# Mutating an antibody Fv against an integrase arm-type DNA-binding domain

The target is an integrase arm-type DNA-binding domain-containing protein from Gammaproteobacteria.

Target sequence: MPRITRPLSPTEIKAAKPKEKEYTLCDGAGLELVIKPNGSKLWRLRYYRPLTKQRNMISFGSWPEMSLAEAREKRSEAKSLLLQSIDPQHVPAWNEEVQKPAQRKALRVFCCP

Starting Fv, numbered sequentially along each chain: VH: QVQLVQSGAEVKKPGSSVKVSCKASGGSVNYRPTSWVRQAPGQGLEWMGWIDSFLGVPNYAQKFQGRVIITADESSNTAYMELNSLKSEDTAVYYCAKEGDVDDDDDDFSVPNGFGIWGQGTMVTVSS VL: DIVLTQTPLSLPVSLGDQASISCRSSQSLLNSNGYTLLHWYLQKPGQSPKLLIYKVSNRYSGVPDRFSGSGSGTDFTLKISRVEAEDLGVYFCSQTLQGNNETFGAGTKLELK

Co-folded model of the target and the binder:
């Protein structure tokens, strides 16, 4: 499909409207934005776990709090981890907010389940 | 939907190598993993391996481990399968394939849906 | 390793007949999410395989409704209600329980009497 080979633009994301069912907008290489019926827009990465190659999905932020550029940066971080056989889901910095005086991290938005 | 166009037929001598290309059009080679499947004349389908083009990391069926190299090149939008140390029993049609799109209700990433997108096949003949 | 056994290996028919092809798996193809990962392909003479049915009973895009799939556990059936000339060829079942590591049955050749 043409949309899966064309990267998203911030304009497309901002214009996306909720529908009766959730749907996704794809940026490529597993990065997608999930549009919920309630209007929430959540970043998600589809990937294959190291070693087992099991399919997995991980949520890691919301639009507009996390921009497209920031989401792409997270995808690049995930690629780097996966090339080292490290599962991004098991790295706390990926989907946990660490409130702290430590200088290693900025505040991150937590993604539920 | 993405389409896959493969390189032409090849005739090879035993002990040599072959490299088959699989160019994506109407979509990205990075759209879902690319798998390679072969079929000897008059025989069934044999899965050889796959690659996640985004990572560039292949996975091989054990039978082919050590003889097959599967790669992908995003800049040319092409995946490749190279088979080394060819023998007469490697004479086959070689296919590249990808999972296709399914209905939204059935599109759960955790669940593979089989190969909906196939290249046209590349006949490789290995003869003395 | 999961073994798929197809019967019959050859199925002679007349046009207009109903045809039925069996696939038996050495183990259950039900995954932890409740999906049964059994698929059917048709390979016409001189062509690449084409996906007909995915996940037991779902027709792939463009597949006529004379094709239907059924079964559960380890026993599966593909039915063709009225065989047409374009249906002649070799039918393969396959499984994807282990992610992208797909295995195939030996095939069933549907041919004219």
């Amino acid at each position: 499909m043409p949309r899966i080979t064309r990267p998203l633009s911030p304009t497309e994301i901002k214009a996306a409207k909720p529908k009766e069912k959730e749907y996704t907008l794809c940026d490529g290489a597993g990065l997608e934005l999930v549009i919920k019926p309630n209007g929430s827009k959540l970043w998600r990465l589809r990937y294959y776990r190291p070693l087992t190659k099991q399919r997995n999905m991980i949520s890691f932020g919301s639009w507009p709090e996390m921009s497209l550029a920031e989401a792409r940066e997270k995808r690049s971080e995930a690629k780097s981890l996966l090339l080292q056989s490290i599962d991004p889901q098991h790295v706390p910095a990926w989907n946990e907010e660490v409130q702290k005086p430590a200088q290693r991290k900025a505040l991150r938005v937590f993604c539920c389940p | 939907q993405v389409q896959l166009v493969q390189s032409g037929a090849e005739v090879k001598k035993p002990g040599s190598s072959v490299k088959v290309s699989c160019k994506a059009s109407g979509g990205s080679v990075n759209y879902r993993p690319t798998s390679w499947v072969r079929q000897a004349p008059g025989q069934g389908l044999e899965w050889m391996g796959w690659i996640d083009s985004f990572l560039g990391v292949p996975n091989y069926a054990q039978k082919f481990q050590g003889r097959v190299i599967i790669t992908a090149d995003e800049s040319s939008n092409t995946a490749y399968m190279e088979l080394n140390s060819l023998k007469s029993e490697d004479t086959a049609v070689y296919y590249c394939a990808k999972e296709g799109d399914v209905d939204d209700d059935d599109d759960d990433f955790s669940v593979p849906n089989g190969f909906g997108i196939w290249g046209q096949g590349t006949m490789v003949t290995v003869s003395s | 390793d999961i073994v798929l056994t197809q019967t019959p290996l050859s199925l002679p028919v007349s046009l207009g007949d109903q045809a039925s092809i069996s696939c038996r798996s050495s183990q259950s193809l039900l995954n932890s999410n409740g999906y049964t990962l059994l698929h059917w392909y048709l390979q016409k003479p001189g062509q690449s395989p084409k996906l007909l049915i995915y996940k037991v009973s779902n027709r792939y895009s463009g597949v006529p409704d004379r094709f239907s799939g059924s079964g559960s556990g380890t026993d599966f059936t593909l039915k063709i209600s009225r065989v047409e000339a374009e249906d002649l060829g070799v039918y393969f079942c396959s499984q994807t329980l282990q992610g992208n590591n797909e295995t195939f049955g030996a095939g069933t050749k549907l041919e004219l009497k």

Every structure and binding effect here is computed rather than measured.

## VH S53T and VL N101Q

Do VH S53T and VL N101Q improve on the starting design, our first parent? No, predicted binding is on a par.

Neither position holds a steady contact before or after. Elsewhere, VH Asn77 meets target Ile4 while VH Asn59 leaves target Lys53. The parent stays.

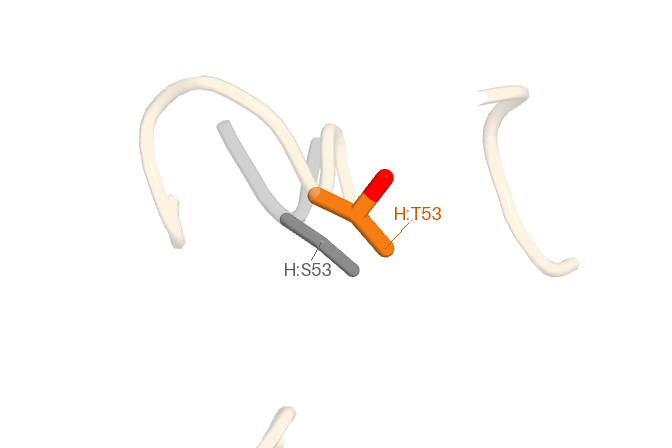
VH S53T, with no target residue near enough to draw; close-ups show old side chains in gray, new ones in orange and target residues in blue. Each close-up shows one of several predicted models, with close polar atoms joined by dashes; the text counts only contacts that most of the models share.

## VH R32Y and VH V111T

Is the mutant with VH R32Y and V111T an upgrade or a downgrade? A predicted upgrade.

In CDR-H1, VH Arg32 has no steady partner, whereas tyrosine lies against target Arg55. In CDR-H3, threonine only grazes Arg55, as valine does. The pose shifts, and VH Tyr31 reaches target Ala29. Trading a positive charge for a ring plausibly suits this arginine-rich surface, though the two mutations share the credit. This mutant becomes the parent.

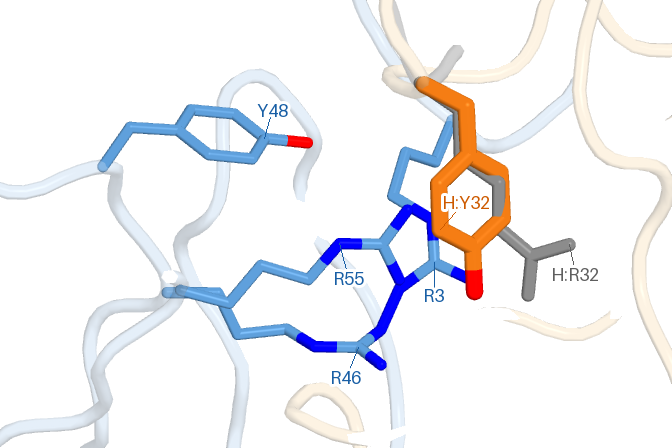
VH R32Y with target Arg3, Arg46, Tyr48 and Arg55.

## VH S28T and VH W50H

Do VH S28T and W50H make the association less stable? Yes, it is predicted to be far less stable.

In the parent, VH Ser28 touches target Ile4, and VH Trp50 in CDR-H2 rests against target Tyr48 and Lys53. The mutant cannot be placed reliably, so its contacts are unknown. Histidine may be too small and polar to replace tryptophan's broad ring. We keep the parent.

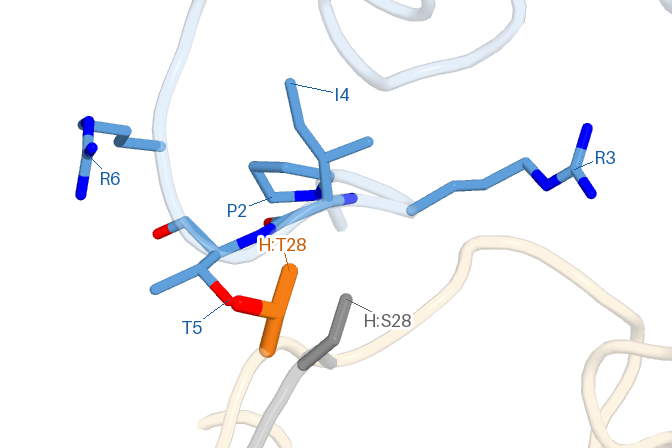
VH S28T, laid onto the parent's pose, with target Pro2, Arg3, Ile4, Thr5 and Arg6.

## VH F109D and VL Q98N

Does binding survive VH F109D and VL Q98N intact? Yes, and it is predicted to improve.

VH Phe109 in CDR-H3 spreads over target Arg46, Tyr48, Arg55, Asn56 and Met57. Aspartate exchanges that coverage for a salt bridge to Arg46. In CDR-L3, VL Gln98 has no steady contact, but the shorter asparagine touches target Thr52 and hydrogen-bonds to Gln54.

As the pose shifts, VL Gly99 and Asn100 form backbone hydrogen bonds with target Thr52. Charge pairing and a closer CDR-L3 together seem to outweigh the lost packing. Both mutations carry forward.

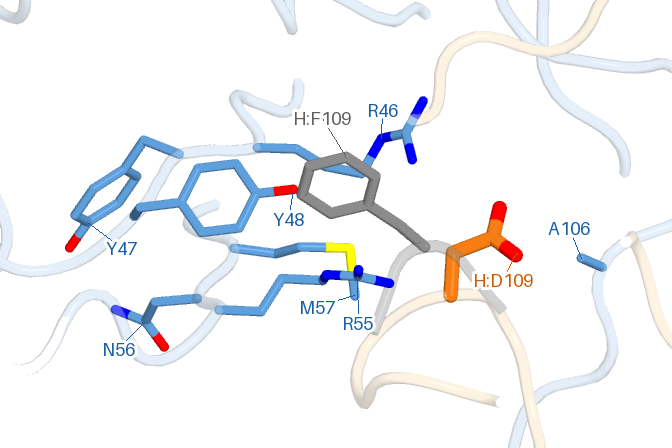
VH F109D with target Arg46, Tyr48, Arg55, Asn56 and Met57.

## VH N59W and VH S110A

Would you expect VH N59W and S110A to loosen the binder's hold? Yes, the modelled hold loosens greatly.

The parent's VH Asn59 lies against target Lys53, and VH Ser110 brushes target Arg55 and Met57. No dependable pose emerges for the mutant. Tryptophan might crowd the lysine, or serine's hydroxyl might support CDR-H3, but we cannot tell. The parent stands.

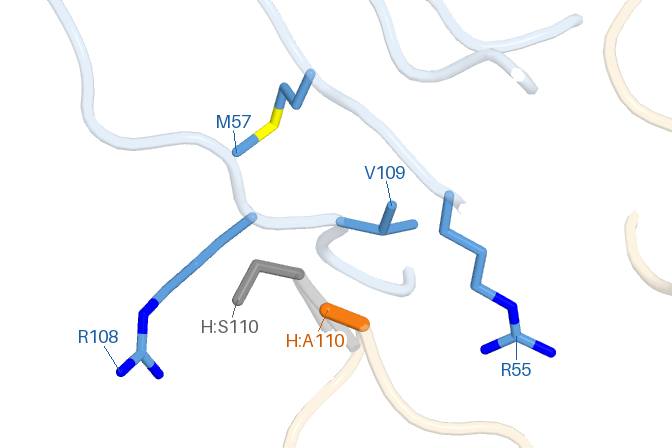
VH S110A with target Arg55, Met57, Arg108 and Val109.

## VH Y31F and VH D106P

Compared with the parent, do VH Y31F and D106P improve binding? No, predicted binding declines sharply.

VH Tyr31 contacts target Arg46, Cys111 and Cys112; phenylalanine, lacking the hydroxyl, sits against Gly30, Arg46 and Tyr48. VH Asp106 has no steady partner, and proline just skims target Arg44. In the shifted pose, VL Asn98 loses target Thr52 and Gln54. Either the missing hydroxyl or a proline-stiffened CDR-H3 could be responsible. Neither mutation is kept.

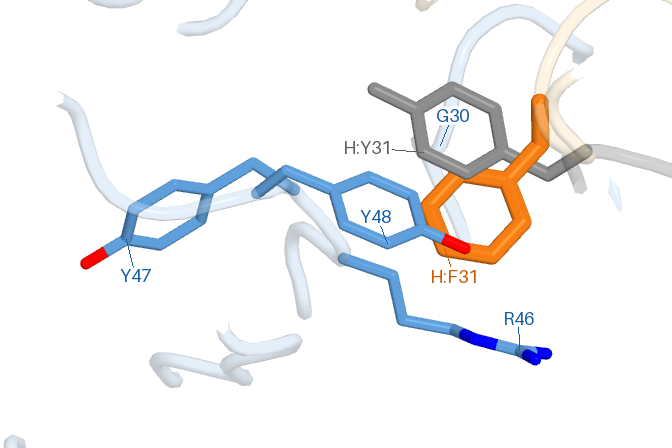
VH Y31F with target Gly30, Arg46, Tyr47 and Tyr48, the parent laid onto the new pose.

## VH Y32K and VH D108N

Are VH Y32K and D108N an upgrade or a downgrade? A downgrade, by prediction.

VH Tyr32 rests on target Arg55, while lysine contacts Tyr48 instead. VH residue 108 stays peripheral, grazing target Met57 before and Arg55 after. The pose shifts, breaking the salt bridge from VH Asp109 to target Arg46. Both mutations make the binder less negative, which probably suits this basic surface poorly. The parent remains.

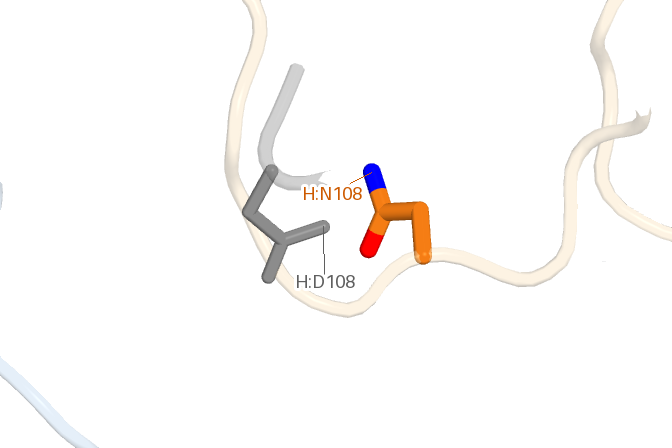
VH D108N, the parent laid onto the new pose, with no target residue near enough to draw.

## VH N30T and VL L30V

Do VH N30T and VL L30V destabilize the association? No, the computed association becomes more stable.

VH Asn30 only brushes target Cys111, and threonine has no steady contact; nor does either residue at VL 30. Yet the pose shifts: VH Tyr31 hydrogen-bonds to target Glu32, and VH Tyr32 gains target Arg46, although VH Asp109 comes near the like-charged Glu32. The benefit seems indirect, perhaps because β-branched side chains reshape CDR-H1 and CDR-L1. This is our new parent.

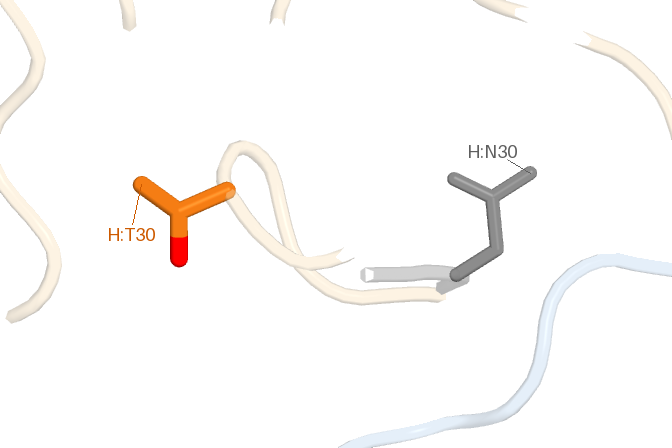
VH N30T, the parent laid onto the new pose, with no target residue close enough to show.

## VH F54G and VL S32M

Does binding come through VH F54G and VL S32M intact? No, it is predicted to weaken greatly.

VH Phe54 in CDR-H2 nestles against target Ala29 and the helix residues Arg75 and Lys79, with a backbone hydrogen bond to Lys79. Glycine merely skims Ala29 and Gly30. In CDR-L1, VL Ser32 hydrogen-bonds to target Gln54, while methionine finds no steady partner. The Fv takes a different pose, probably because it loses anchors on both chains. We keep the parent.

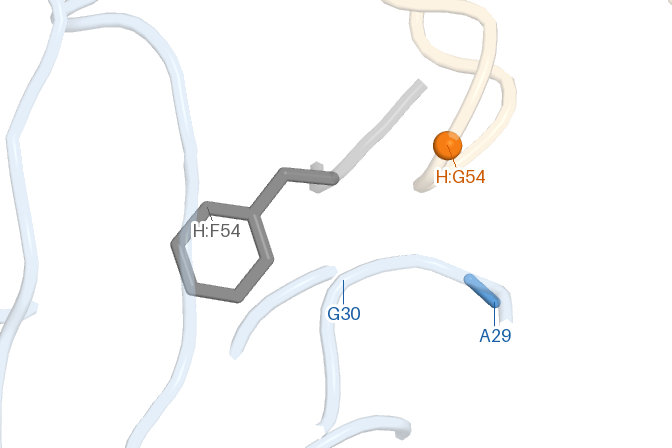
VH F54G with target Ala29 and Gly30, the parent laid onto the new pose.

## VH N59S and VL S32T

Would you expect VH N59S and VL S32T to loosen the hold? Yes, the predicted hold loosens.

Serine at VH 59 loses asparagine's contact with target Lys53. Threonine at VL 32 keeps a hydroxyl but only grazes target Gln54, without serine's hydrogen bond. Even conservative mutations can cost a contact, presumably through altered reach or orientation. Both are dropped.

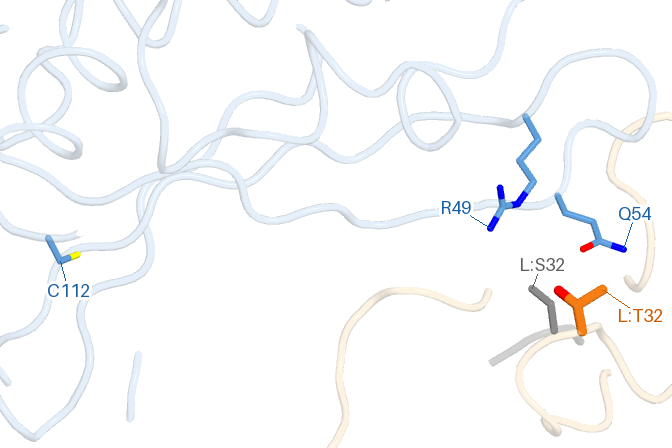
VL S32T with target Arg49, Gln54 and Cys112.

## VL N33A and VL G99Y

Does the mutant with VL N33A and G99Y bind better than the parent? No, modelled binding falls steeply.

Alanine at VL 33 gives up light contacts with target Asn56 and Cys112. VL Gly99 hydrogen-bonds backbone to backbone with target Thr52 and Lys53; tyrosine replaces those bonds with packing against Tyr48, Lys53, Gln54 and Arg55. The pose shifts, and VH Tyr32 loses target Arg46. Glycine's small size probably permits a close backbone approach that extra packing cannot replace. The parent stays.

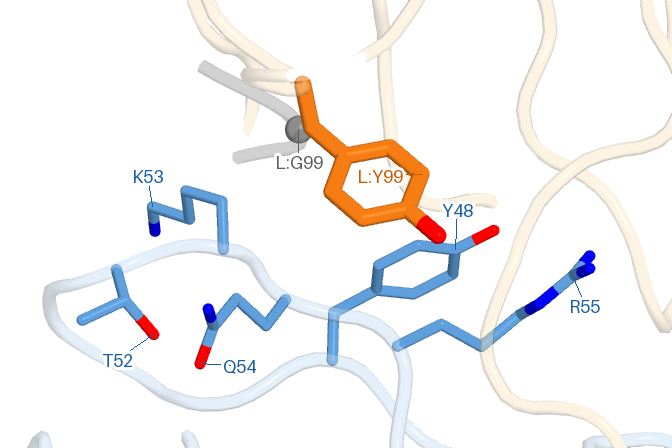
VL G99Y with target Tyr48, Thr52, Lys53, Gln54 and Arg55.

## VH Y31D and VH D109E

Do VH Y31D and D109E amount to an upgrade or a downgrade? A computed downgrade.

Aspartate at VH 31 forms a salt bridge with target Arg46 but loses tyrosine's contact with Cys26 and hydrogen bond to Glu32. At VH 109, the longer glutamate pairs with target Arg44 instead of Arg46 and remains near Glu32. The pose shifts, and VL Asn98 leaves target Thr52. Placement of acids apparently matters more than simply adding them. The parent stands.

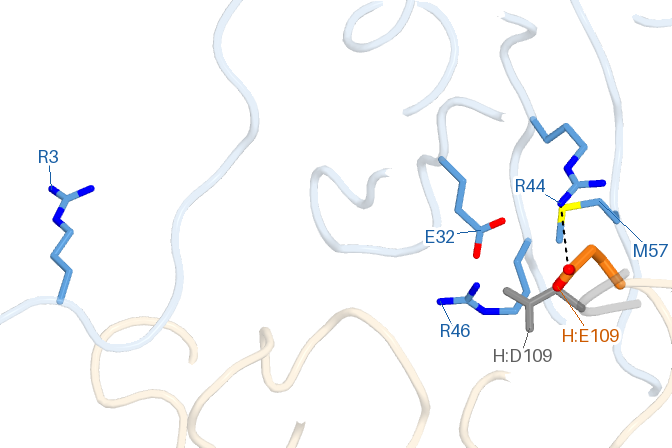
VH D109E with target Arg3, Glu32, Arg44, Arg46 and Met57.

## VH D101I and VH D104Q

Do VH D101I and D104Q make the complex less stable? Yes, predicted stability falls.

In CDR-H3, VH Asp101 brushes target Met1 and VH Asp104 forms a salt bridge with target Lys21. Neither replacement makes a steady contact, and the shifted pose costs VL Asn100 its backbone bond to target Thr52. Lost charge attraction is a likely cause. Neither mutation carries forward.

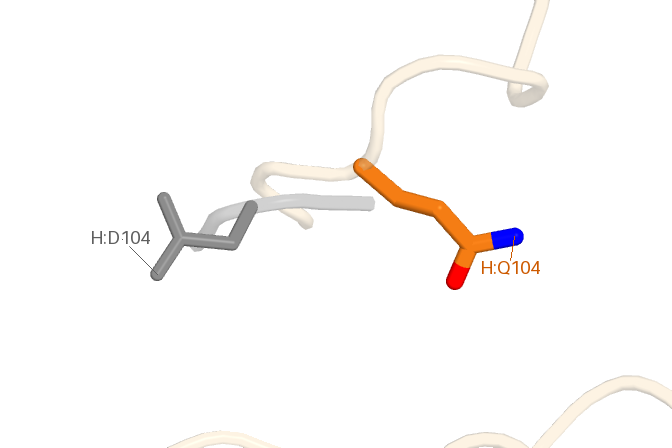
VH D104Q, the parent laid onto the new pose, with no target residue within drawing range.

## VH E99Q and VH P112V

Does binding survive VH E99Q and P112V intact? No, the prediction is much weaker binding.

Both CDR-H3 positions engage target Arg55, VH Glu99 by a salt bridge and VH Pro112 by packing. Neutral glutamine loses the bridge, and valine only grazes Tyr48 and Arg55. VH Thr111 also loses its backbone hydrogen bond to Arg55, suggesting that the charge and loop shape work together around this arginine. The parent remains.

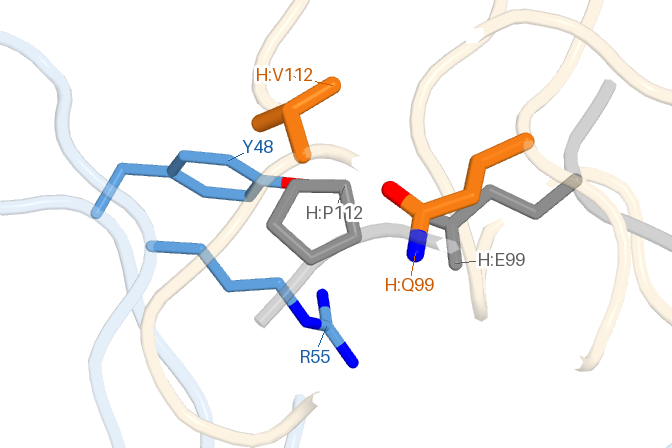
VH P112V and E99Q with target Tyr48 and Arg55.

## VH D101F and VL N31Y

Would you expect VH D101F and VL N31Y to slacken the hold? Yes, it is predicted to slacken greatly.

Phenylalanine at VH 101 loses aspartate's faint contact with target Met1. Tyrosine at VL 31 presses against target Gln54, which asparagine only brushes. The pose shifts, and VL Asn98 loses both Gln54 and Thr52. The ring may displace CDR-L3, though removing a VH acid could also contribute. We keep the parent.

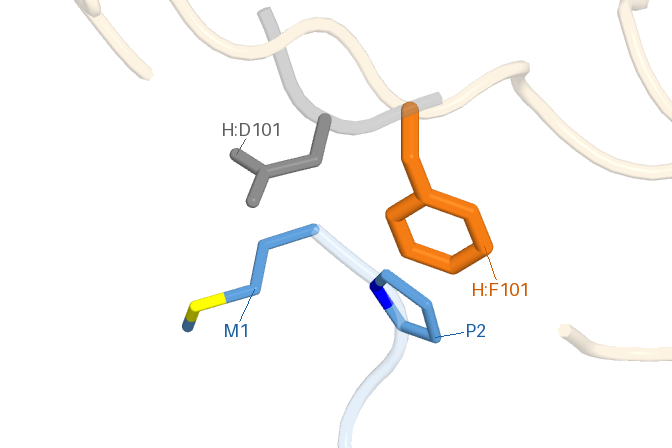
VH D101F with target Met1 and Pro2.

## What the target wants from a binder

The best design carries VH N30T, R32Y, F109D and V111T with VL L30V and Q98N. It is predicted to bind far better than the start, with moderate confidence in its interface.

Final sequence: VH: QVQLVQSGAEVKKPGSSVKVSCKASGGSVTYYPTSWVRQAPGQGLEWMGWIDSFLGVPNYAQKFQGRVIITADESSNTAYMELNSLKSEDTAVYYCAKEGDVDDDDDDDSTPNGFGIWGQGTMVTVSS VL: DIVLTQTPLSLPVSLGDQASISCRSSQSLVNSNGYTLLHWYLQKPGQSPKLLIYKVSNRYSGVPDRFSGSGSGTDFTLKISRVEAEDLGVYFCSQTLNGNNETFGAGTKLELK

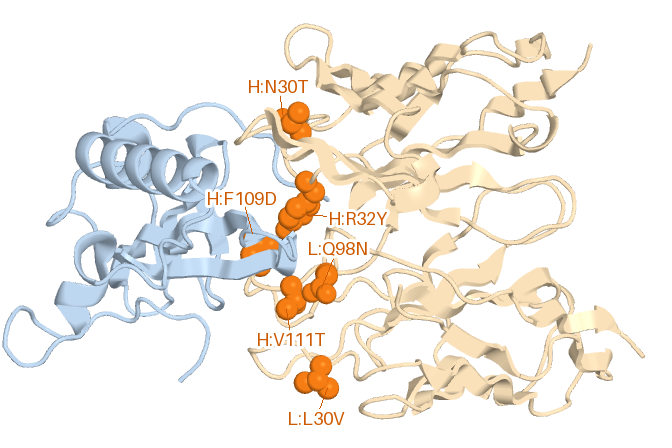
The final complex, with the target in pale blue, the binder in pale orange and side chains that differ from the start as orange spheres.

Since mutations came in pairs, single-position preferences are inferences. The predictions favor well-placed acids: VH Glu99, Asp104 and Asp109 pair with target Arg55, Lys21 and Arg46, respectively. They favor rings too: VH Tyr31 hydrogen-bonds to target Glu32, VH Tyr32 covers Arg46 and Arg55, VH Trp50 and Pro33 meet Tyr48, and VH Pro112 rests on Arg55. Hydrophobic VH Phe54 and Leu55 cover the target helix around Lys79.

Along target Leu51 to Gln54, the predictions favor small or compact polar residues: VL Ser32, Asn98, Gly99 and Asn100, plus VH Asn59. They disfavor bulk beside that stretch, positive charge at VH 32, shrinking the aromatic anchors and neutralizing the paired acids of CDR-H3.